A minibinder against a bacterial nucleotidyltransferase

A tyrosine on a loop was the most distinctive residue of this site on a bacterial nucleotidyltransferase. Beside it ran a helix bearing a leucine, a serine, a glycine, a glutamine and several acidic side chains.

Target sequence: MRWRQRLDNFSNALAQLGAACNQPGYTDLERSGLVQTFEFSFEPAWKTLQDLLFYEGYGAKTPRAAIRQGFESEYLDEEDCETLLDALEKRNLLSHAYRKELALEAETLIRTRYHPALARLHATLEAHRQA

Starting binder, 91 residues: MSKKKKKEDKPIIKDLKNLQKEAKKIIKELKKNKDKNLEKYELILMGLKNLAKKMKKAIKELKLSEEAEKTLDELIKLIEEFEKEIKKKKQ

Here is the predicted structure of the unmutated complex.
């Protein structure tokens, strides 16, 4: 099934993001790598959710719709739904993270909010695959 | 010509030159590296690619100088060399 293949992609990307988040500090280049690793994790996360919801009979055609339906279908709690919607809104910040001040802000958001939300979503989706 | 556009050309060229210097240093370090764990270098490669992509977009949108474009092209060549060296170490 396509959502299970996407979950494997999400798992691989999330493992890279987790390793990057566990570093005690960052050079400017490592911080830029963290931002890129998050961006690579975020797309498979919402696409996995989108494909799963499609097989469950829900037509979520945008990343925003997929995240909101993920909350309604109990794959995300309210806080994580809000966090992932915030990540969509912050796309412009992430796209400008070549500037140091914006890169530092992105690092904080990724380490403290976005990565934990993705990790919880991944755990929920993996449990669903096993059920 | 807008004052903002002229003001951003020199800082971007300086940043690109600093990235070139760091990339050259890291490539030399990688060539000497006997360690099988390449995770740090892969993260750095992703960081360089991300910065080059975003700086290319900024140069185009702000219509910055030919010097900025040339300096970016030189960085891209270094990124390609770095990626090639990582692949050699994985074999």
């Amino acid at each position: 099934m396509r959502w299970r293949q996407r979950l494997d992609n999400f798992s691989n990307a999330l493992a890279q993001l987790g390793a990057a988040c566990n570093q005690p500090g960052y050079t400017d280049l490592e911080r830029s790598g963290l931002v890129q690793t998050f961006e690579f994790s975020f797309e498979p996360a919402w696409k996995t959710l989108q494909d799963l919801l499609f097989y469950e009979g829900y037509g979520a055609k945008t990343p925003r719709a997929a995240i909101r339906q993920g909350f309604e279908s109990e794959y995300l709690d309210e806080e994580d739904c809000e966090t992932l919607l915030d990540a969509l809104e912050k796309r412009n910040l992430l796209s400008h993270a070549y500037r140091k001040e914006l890169a530092l802000e992105a690092e904080t958001l990724i380490r403290t909010r976005y990565h934990p939300a993705l990790a919880r979503l991944h755990a929920t989706l993996e449990a669903h695959r096993q059920a | 010509m807008s004052k903002k556009k002229k003001k951003e050309d020199k800082p971007i060229i300086k940043d690109l030159k600093n990235l070139q210097k760091e990339a050259k240093k890291i490539i030399k370090e990688l060539k000497k590296n006997k360690d099988k764990n390449l995770e740090k270098y892969e993260l750095i490669l992703m960081g360089l690619k991300n910065l080059a992509k975003k700086m290319k977009k900024a140069i185009k949108e702000l219509k910055l100088s030919e010097e900025a474009e040339k300096t970016l092209d030189e960085l891209i060549k270094l990124i390609e060399e770095f990626e090639k060296e990582i692949k050699k170490k994985k074999q």

Nothing was measured in a laboratory; every structure and outcome was computed.

The starting binder docked mainly through its second helix. Its I44 and L48 lay against target L29, G47 and N50 hydrogen-bonded to target S32, and K54 paired with target E39 while joining L51 and M55 around target Y98. Each round changed the best binder so far, called the reference. Below, target residues are marked as such, and all others belong to the binder.

1. L19M+L51K+K54L, compared with the starting reference, produced about equivalent predicted binding. Leucine at 54 gave up the salt bridge to target E39 and the hydrogen bond to the backbone of target L94, resting on target H96 and Y98. K51 exchanged target Y98 for target L29, and M19 made no lasting contact. New packing may have offset the lost polar bonds. The reference stayed.

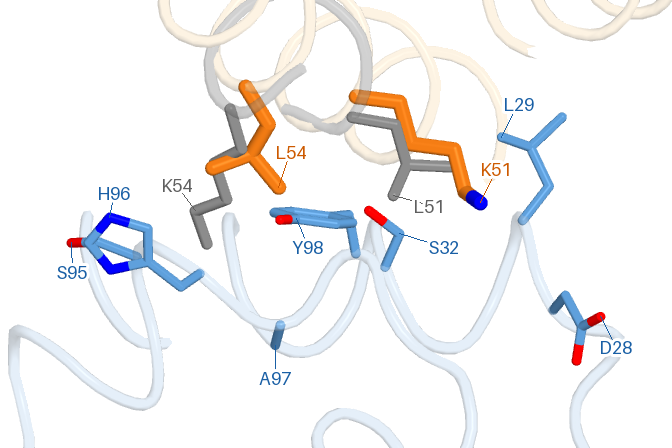
K54L and L51K near target L29, S32, H96 and Y98, with old side chains gray, new ones orange and target residues blue. In every panel, a dashed line is a polar contact in that particular model; some don't hold up in repeat predictions, and the text doesn't count them.

2. With D15E+K49Q+L51Y+M55L installed, the design was predicted to be a roughly equivalent binder and was not kept. The larger Y51 reached target L29 as well as target S32 and Y98. However, position 55 lost its contact with target Y98, and K54 lost both polar bonds, so gains and losses may have cancelled. Positions 15 and 49 had no steady partner before or after.

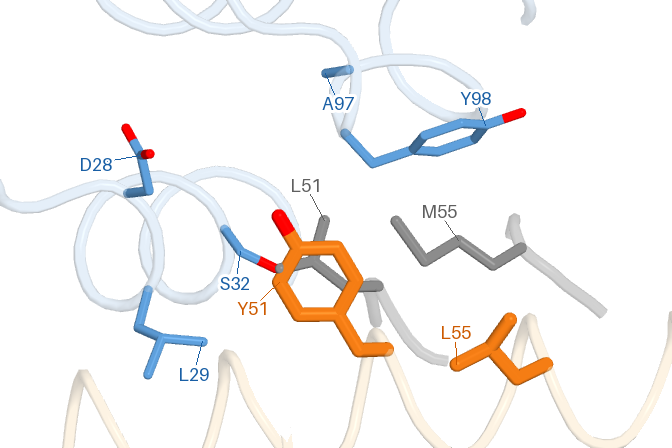
L51Y and M55L beside target L29, S32 and Y98.

3. Y41P+M46A+M55L+K87E registered as a computed improvement on the reference. A46 kept methionine's contact with target Q36 but no longer reached target F40, and L55 let go of target Y98. The first helix gained contacts, L19 with target D28 and E22 through a hydrogen bond to target T27. P41 and E87 made no steady contact. A smaller residue at 46 may have let the helices settle differently, though no change was isolated. All four were carried forward.

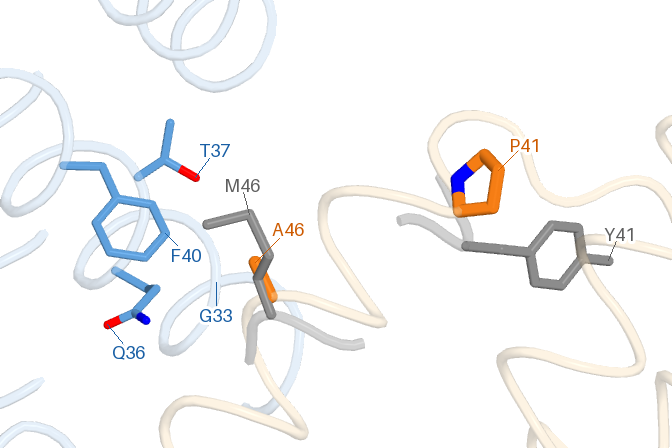
M46A and Y41P with target G33, Q36, T37 and F40.

4. After I12E+L16W+L19K+L48Y, the binder was expected to bind far more loosely, and the set was dropped. In the reference, I12, L16 and L19 all touched target Y98, while L48 met target L29. The variant could not be placed reliably. Putting charges and bulky rings in place of these aliphatic side chains plausibly spoiled the fit around both target residues.

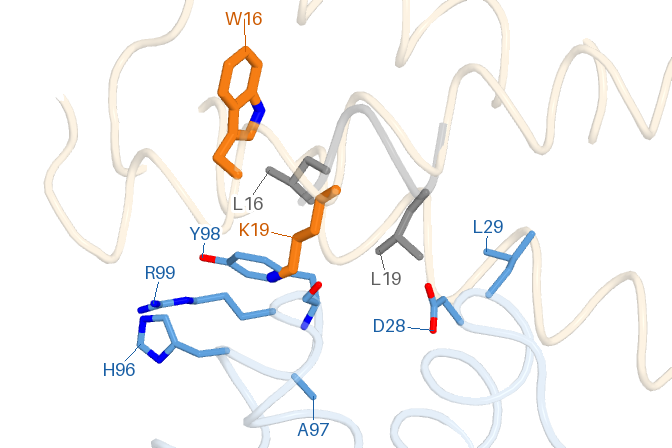
L19K and L16W laid onto the earlier design's pose, near target D28, L29, Y98 and R99.

5. Once K53E+F82Y was made, binding was predicted to be poorer, so the reference stood. K53 had formed a salt bridge with target E39, whereas E53 found no partner. The binder shifted, gaining contacts with target L29 but losing those of I12 with target Y98 and E22 with target T27. Since position 82 lay outside the interface, repulsion between the glutamates seemed the likelier cause.

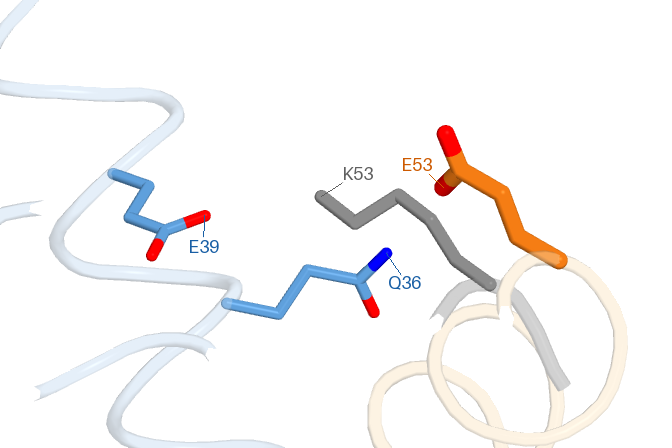
K53E with target Q36 and E39.

6. Calculations indicated that L16I+K40N+I44T+G47N was about neutral toward complex formation, and it was not adopted. In a shifted pose, N47 traded glycine's backbone hydrogen bond to target S32 for a bond to target Q36, and T44 still touched target L29. I16 lost target Y98, and N40 lost a hydrogen bond to the backbone of target A19. New bonds to target Q36, including one from N50, may have compensated.

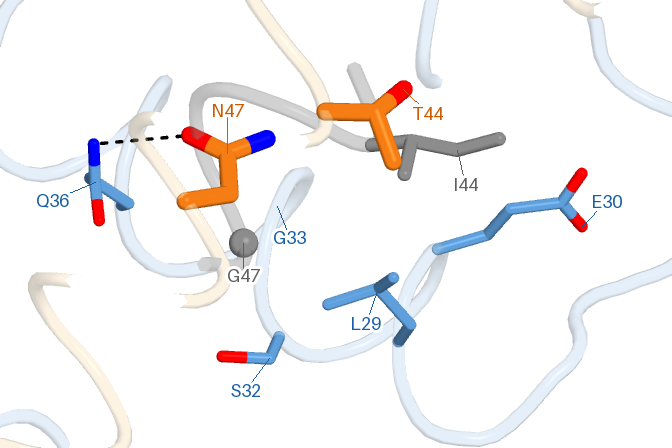
G47N and I44T beside target L29, S32, G33 and Q36.

7. E22T+K54V, set against the reference, produced far looser modelled binding and was discarded. T22 lacked glutamate's hydrogen bonds to target T27 and the backbone of target L29. V54 retained target Y98 but lost the bonds to target E39 and L94. Because leucine at 54 had been tolerated in round 1, the missing lysine alone seemed an incomplete explanation; the loss at 22 or valine's low helix propensity may have contributed.

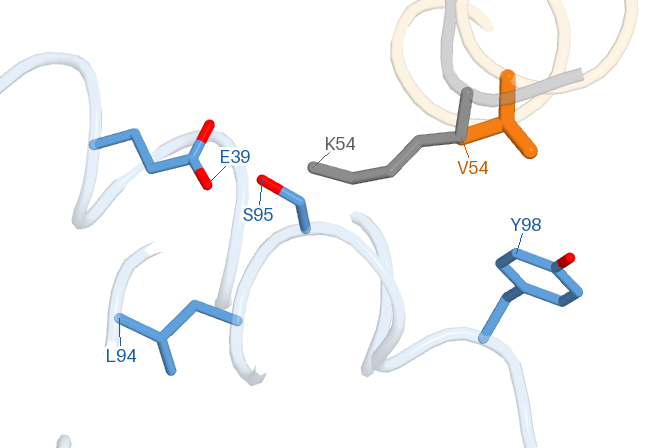
K54V with target E39, L94, S95 and Y98.

8. With L19F+L43V+A46K+K54A installed, the design was predicted to be a far inferior binder and was set aside. No dependable complex emerged. The changes shortened L43, which had rested on target E30 and G33, removed K54's polar bonds, and enlarged the residues facing target Q36 and Y98. Their separate costs could not be told apart.

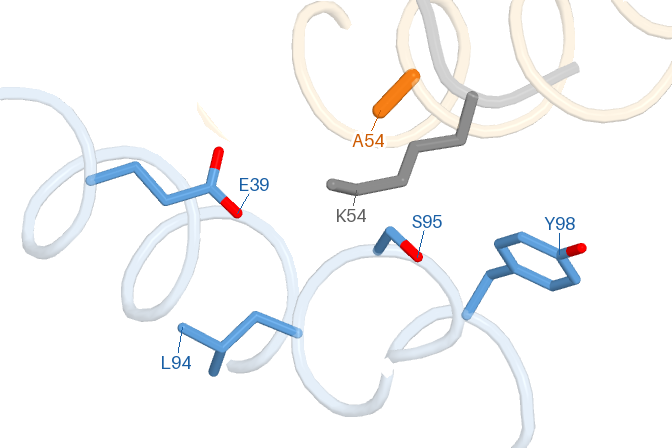
K54A laid onto the earlier design's pose, with target E39, L94, S95 and Y98.

9. I12V+L16I+L19M+E22H registered as a large computed regression from the reference, which was retained. The first three positions had all touched target Y98, and E22 had hydrogen-bonded to target T27 and L29; the variant's placement was uncertain. L16I and L19M had each appeared in a neutral round, which pointed tentatively to E22H, I12V or the combination.

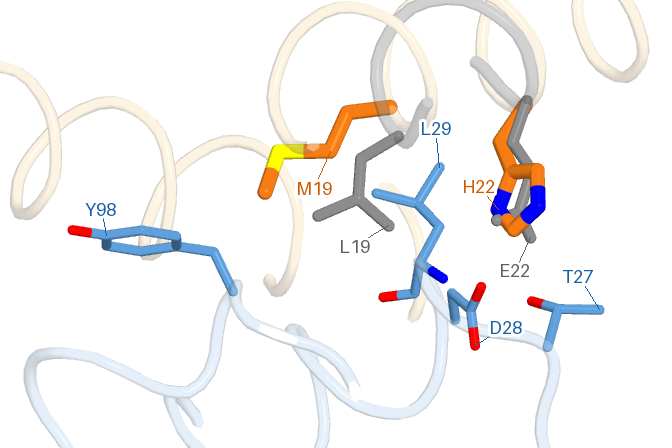
E22H and L19M laid onto the earlier design's pose, near target T27, D28, L29 and Y98.

10. After E22L+A23L, the binder was expected to bind much more loosely, and neither change was kept. Leucine at 22 removed a like charge near target D28, but also the group that hydrogen-bonded to target T27 and L29. A23 had only grazed target L29, and a leucine there may have crowded its surroundings. No trustworthy pose was available to check this.

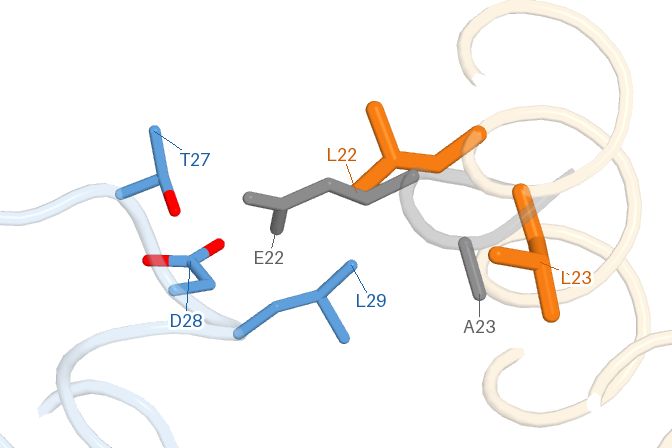
E22L and A23L beside target T27, D28 and L29.

11. Once I12V+D15L+N50E+L51A was made, predicted binding was far poorer, leaving the reference in place. N50 had hydrogen-bonded to both the side chain and backbone of target S32, and D15 had paired with target R99. The variant had no well-defined pose. Glutamate lacks asparagine's hydrogen-bond donor and would bring negative charge near target E39, making N50E one plausible cause.

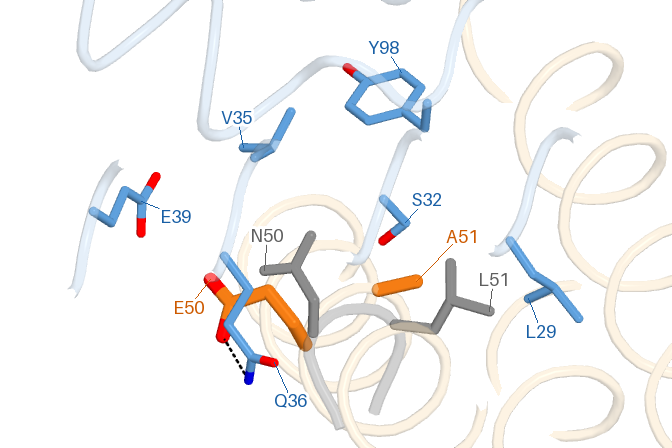
N50E and L51A with target S32, Q36, E39 and Y98.

12. Calculations indicated that N18K+K49Q+L51Y strongly favored complex formation, and it became the reference. Two previously idle positions engaged, K18 in a salt bridge with target D28 and Q49 in a hydrogen bond to target Q36. Where leucine had made only glancing contact, Y51 spanned target L29, S32 and Y98. E22's bond to target T27 was lost. K49Q and L51Y had been part of neutral round 2, so the gain probably depended on K18 or on the different surrounding sequence.

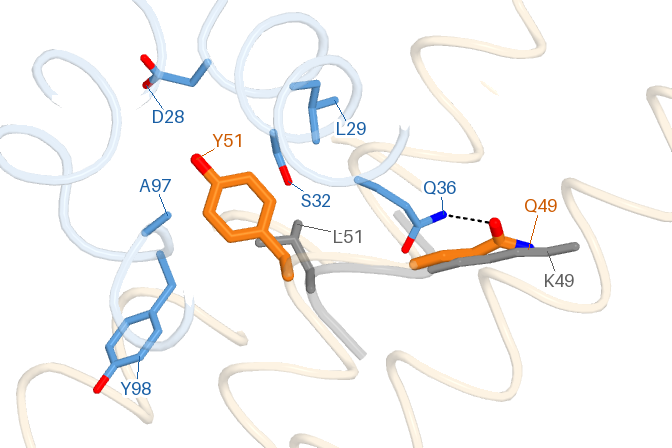
L51Y and K49Q with target L29, S32, Q36 and Y98.

13. I26Y+G47F+N50Q, compared with the new reference, produced far looser predicted binding and was rejected. G47 and N50 had both hydrogen-bonded to target S32, while I26 had brushed target L29. The variant could not be positioned with confidence. A phenyl ring at 47 may have held the helices apart, and glutamine's extra methylene may have misplaced the amide at 50.

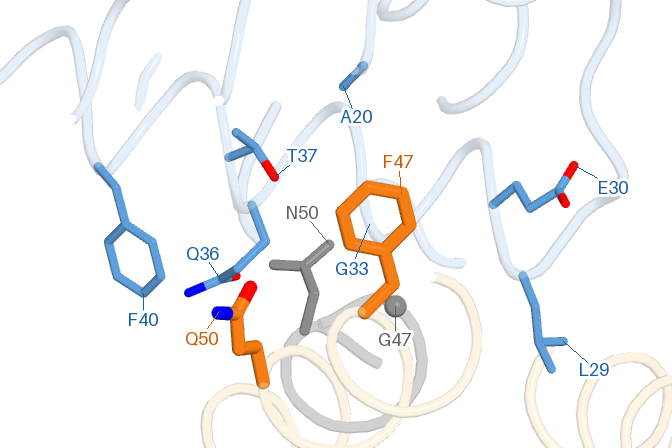
G47F and N50Q near target L29, G33, Q36 and T37.

14. With E8D+N50I installed, the design was modelled as a far inferior binder and went no further. E8 had scarcely reached target R99, whereas N50 had bonded to target S32 and Q36. No reliable pose remained. Isoleucine's side chain cannot form hydrogen bonds, and the accompanying change was mild and peripheral, so losing the asparagine was the probable cause.

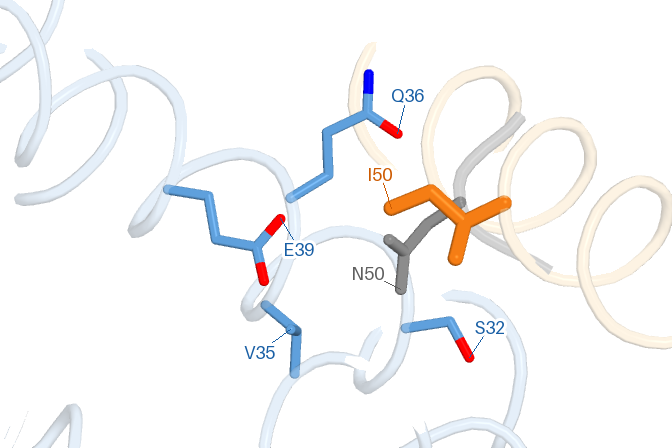
N50I with target S32, V35, Q36 and E39.

15. L43W+K53E registered as a large predicted regression and was not retained. W43 added contacts with target A19 and A20, but the binder shifted and lost the hydrogen bonds from G47 to target S32 and K40 to target Q23. E53 again forfeited the salt bridge to target E39. The bulky indole may have displaced the helix, although K53E had also accompanied a shift in round 5.

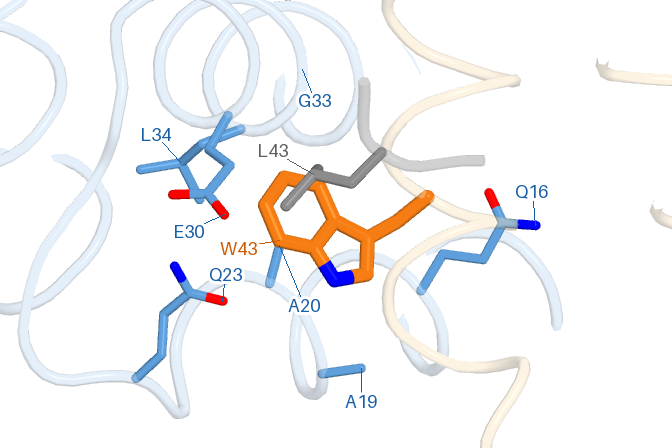
L43W among target A19, A20, Q23, E30 and G33.

16. After E8R+L55H, the binder was expected to bind far more loosely, and the reference held. L55 had come to rest against target Y98 in round 12; H55 did not, and neighboring K54 lost its salt bridge to target E39. R8 lost a marginal contact with target R99. The more polar histidine may have been a poorer partner for the tyrosine ring.

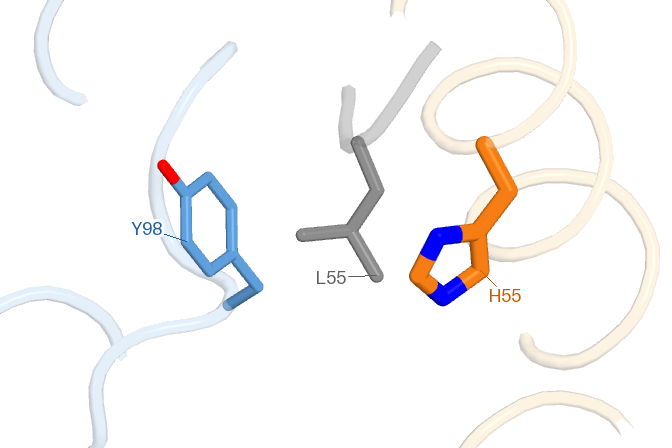
L55H beside target Y98.

17. Once K53T+L55D was made, computed binding was much poorer, and the pair was dropped. D55 gained a salt bridge to target R99 at the expense of packing against target Y98. T53 lost the bridge to target E39, and the hydrogen bonds from A46 and Q49 to target Q36 disappeared. The new ion pair apparently could not repay these losses.

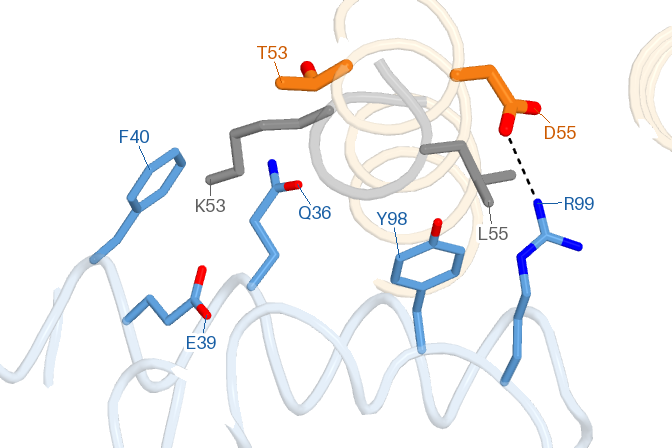
L55D and K53T with target Q36, E39, Y98 and R99.

18. Calculations indicated that D15L+I44Y favored complex formation, and both changes were kept. Y44 preserved isoleucine's contact with target L29 and added packing and a hydrogen bond to target E30. K53 gained a hydrogen bond to target Q36 as A46 and Q49 lost theirs. Position 15 only skimmed target Y98 before and after, so the tyrosine, offering both a ring and a hydroxyl, was the likelier contributor, though it was not tested alone.

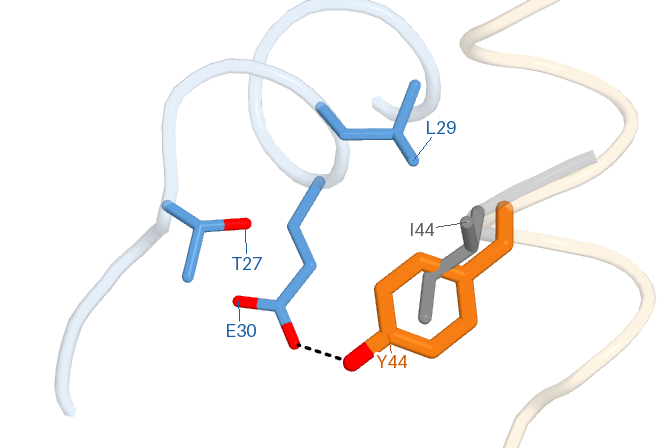
I44Y with target T27, L29 and E30.

The best design overall came from round 18 and carried D15L+N18K+Y41P+I44Y+M46A+K49Q+L51Y+M55L+K87E. It was predicted to bind far better than the starting design, with a confidently modelled interface.

Final sequence: MSKKKKKEDKPIIKLLKKLQKEAKKIIKELKKNKDKNLEKPELYLAGLQNYAKKLKKAIKELKLSEEAEKTLDELIKLIEEFEKEIEKKKQ

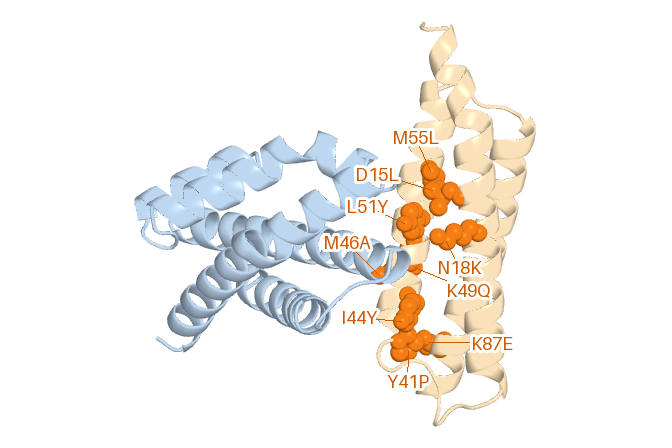
The whole final complex, with the target pale blue, the binder pale orange and side chains that differ from the start as orange spheres.

The predictions favored a second helix lying close against target S32, G33 and Q36, with leucine at 43, small residues at 46 and 47, and asparagine at 50 to bond twice to the serine. Asparagine was tolerated at 47, but every variant that replaced N50 fared far worse. Around this polar center they favored nonpolar and aromatic cover: Y44 and L48 on target L29, L55 and A58 on target Y98, and Y51 linking the two.

They also favored lysines opposite the target's acids, K18 at target D28 and K53 and K54 at target E39, although K54 was once replaced without net cost. K40 added hydrogen bonds to target A19 and Q23.

The predictions argued against removing the positive charge at 53, putting polar residues at 55, or placing large rings at 43 or 47. Replacing E22 while it bonded to target T27, or remaking positions 12, 16 and 19 together, also went badly. Because every round combined changes, each preference for a single position remained an inference.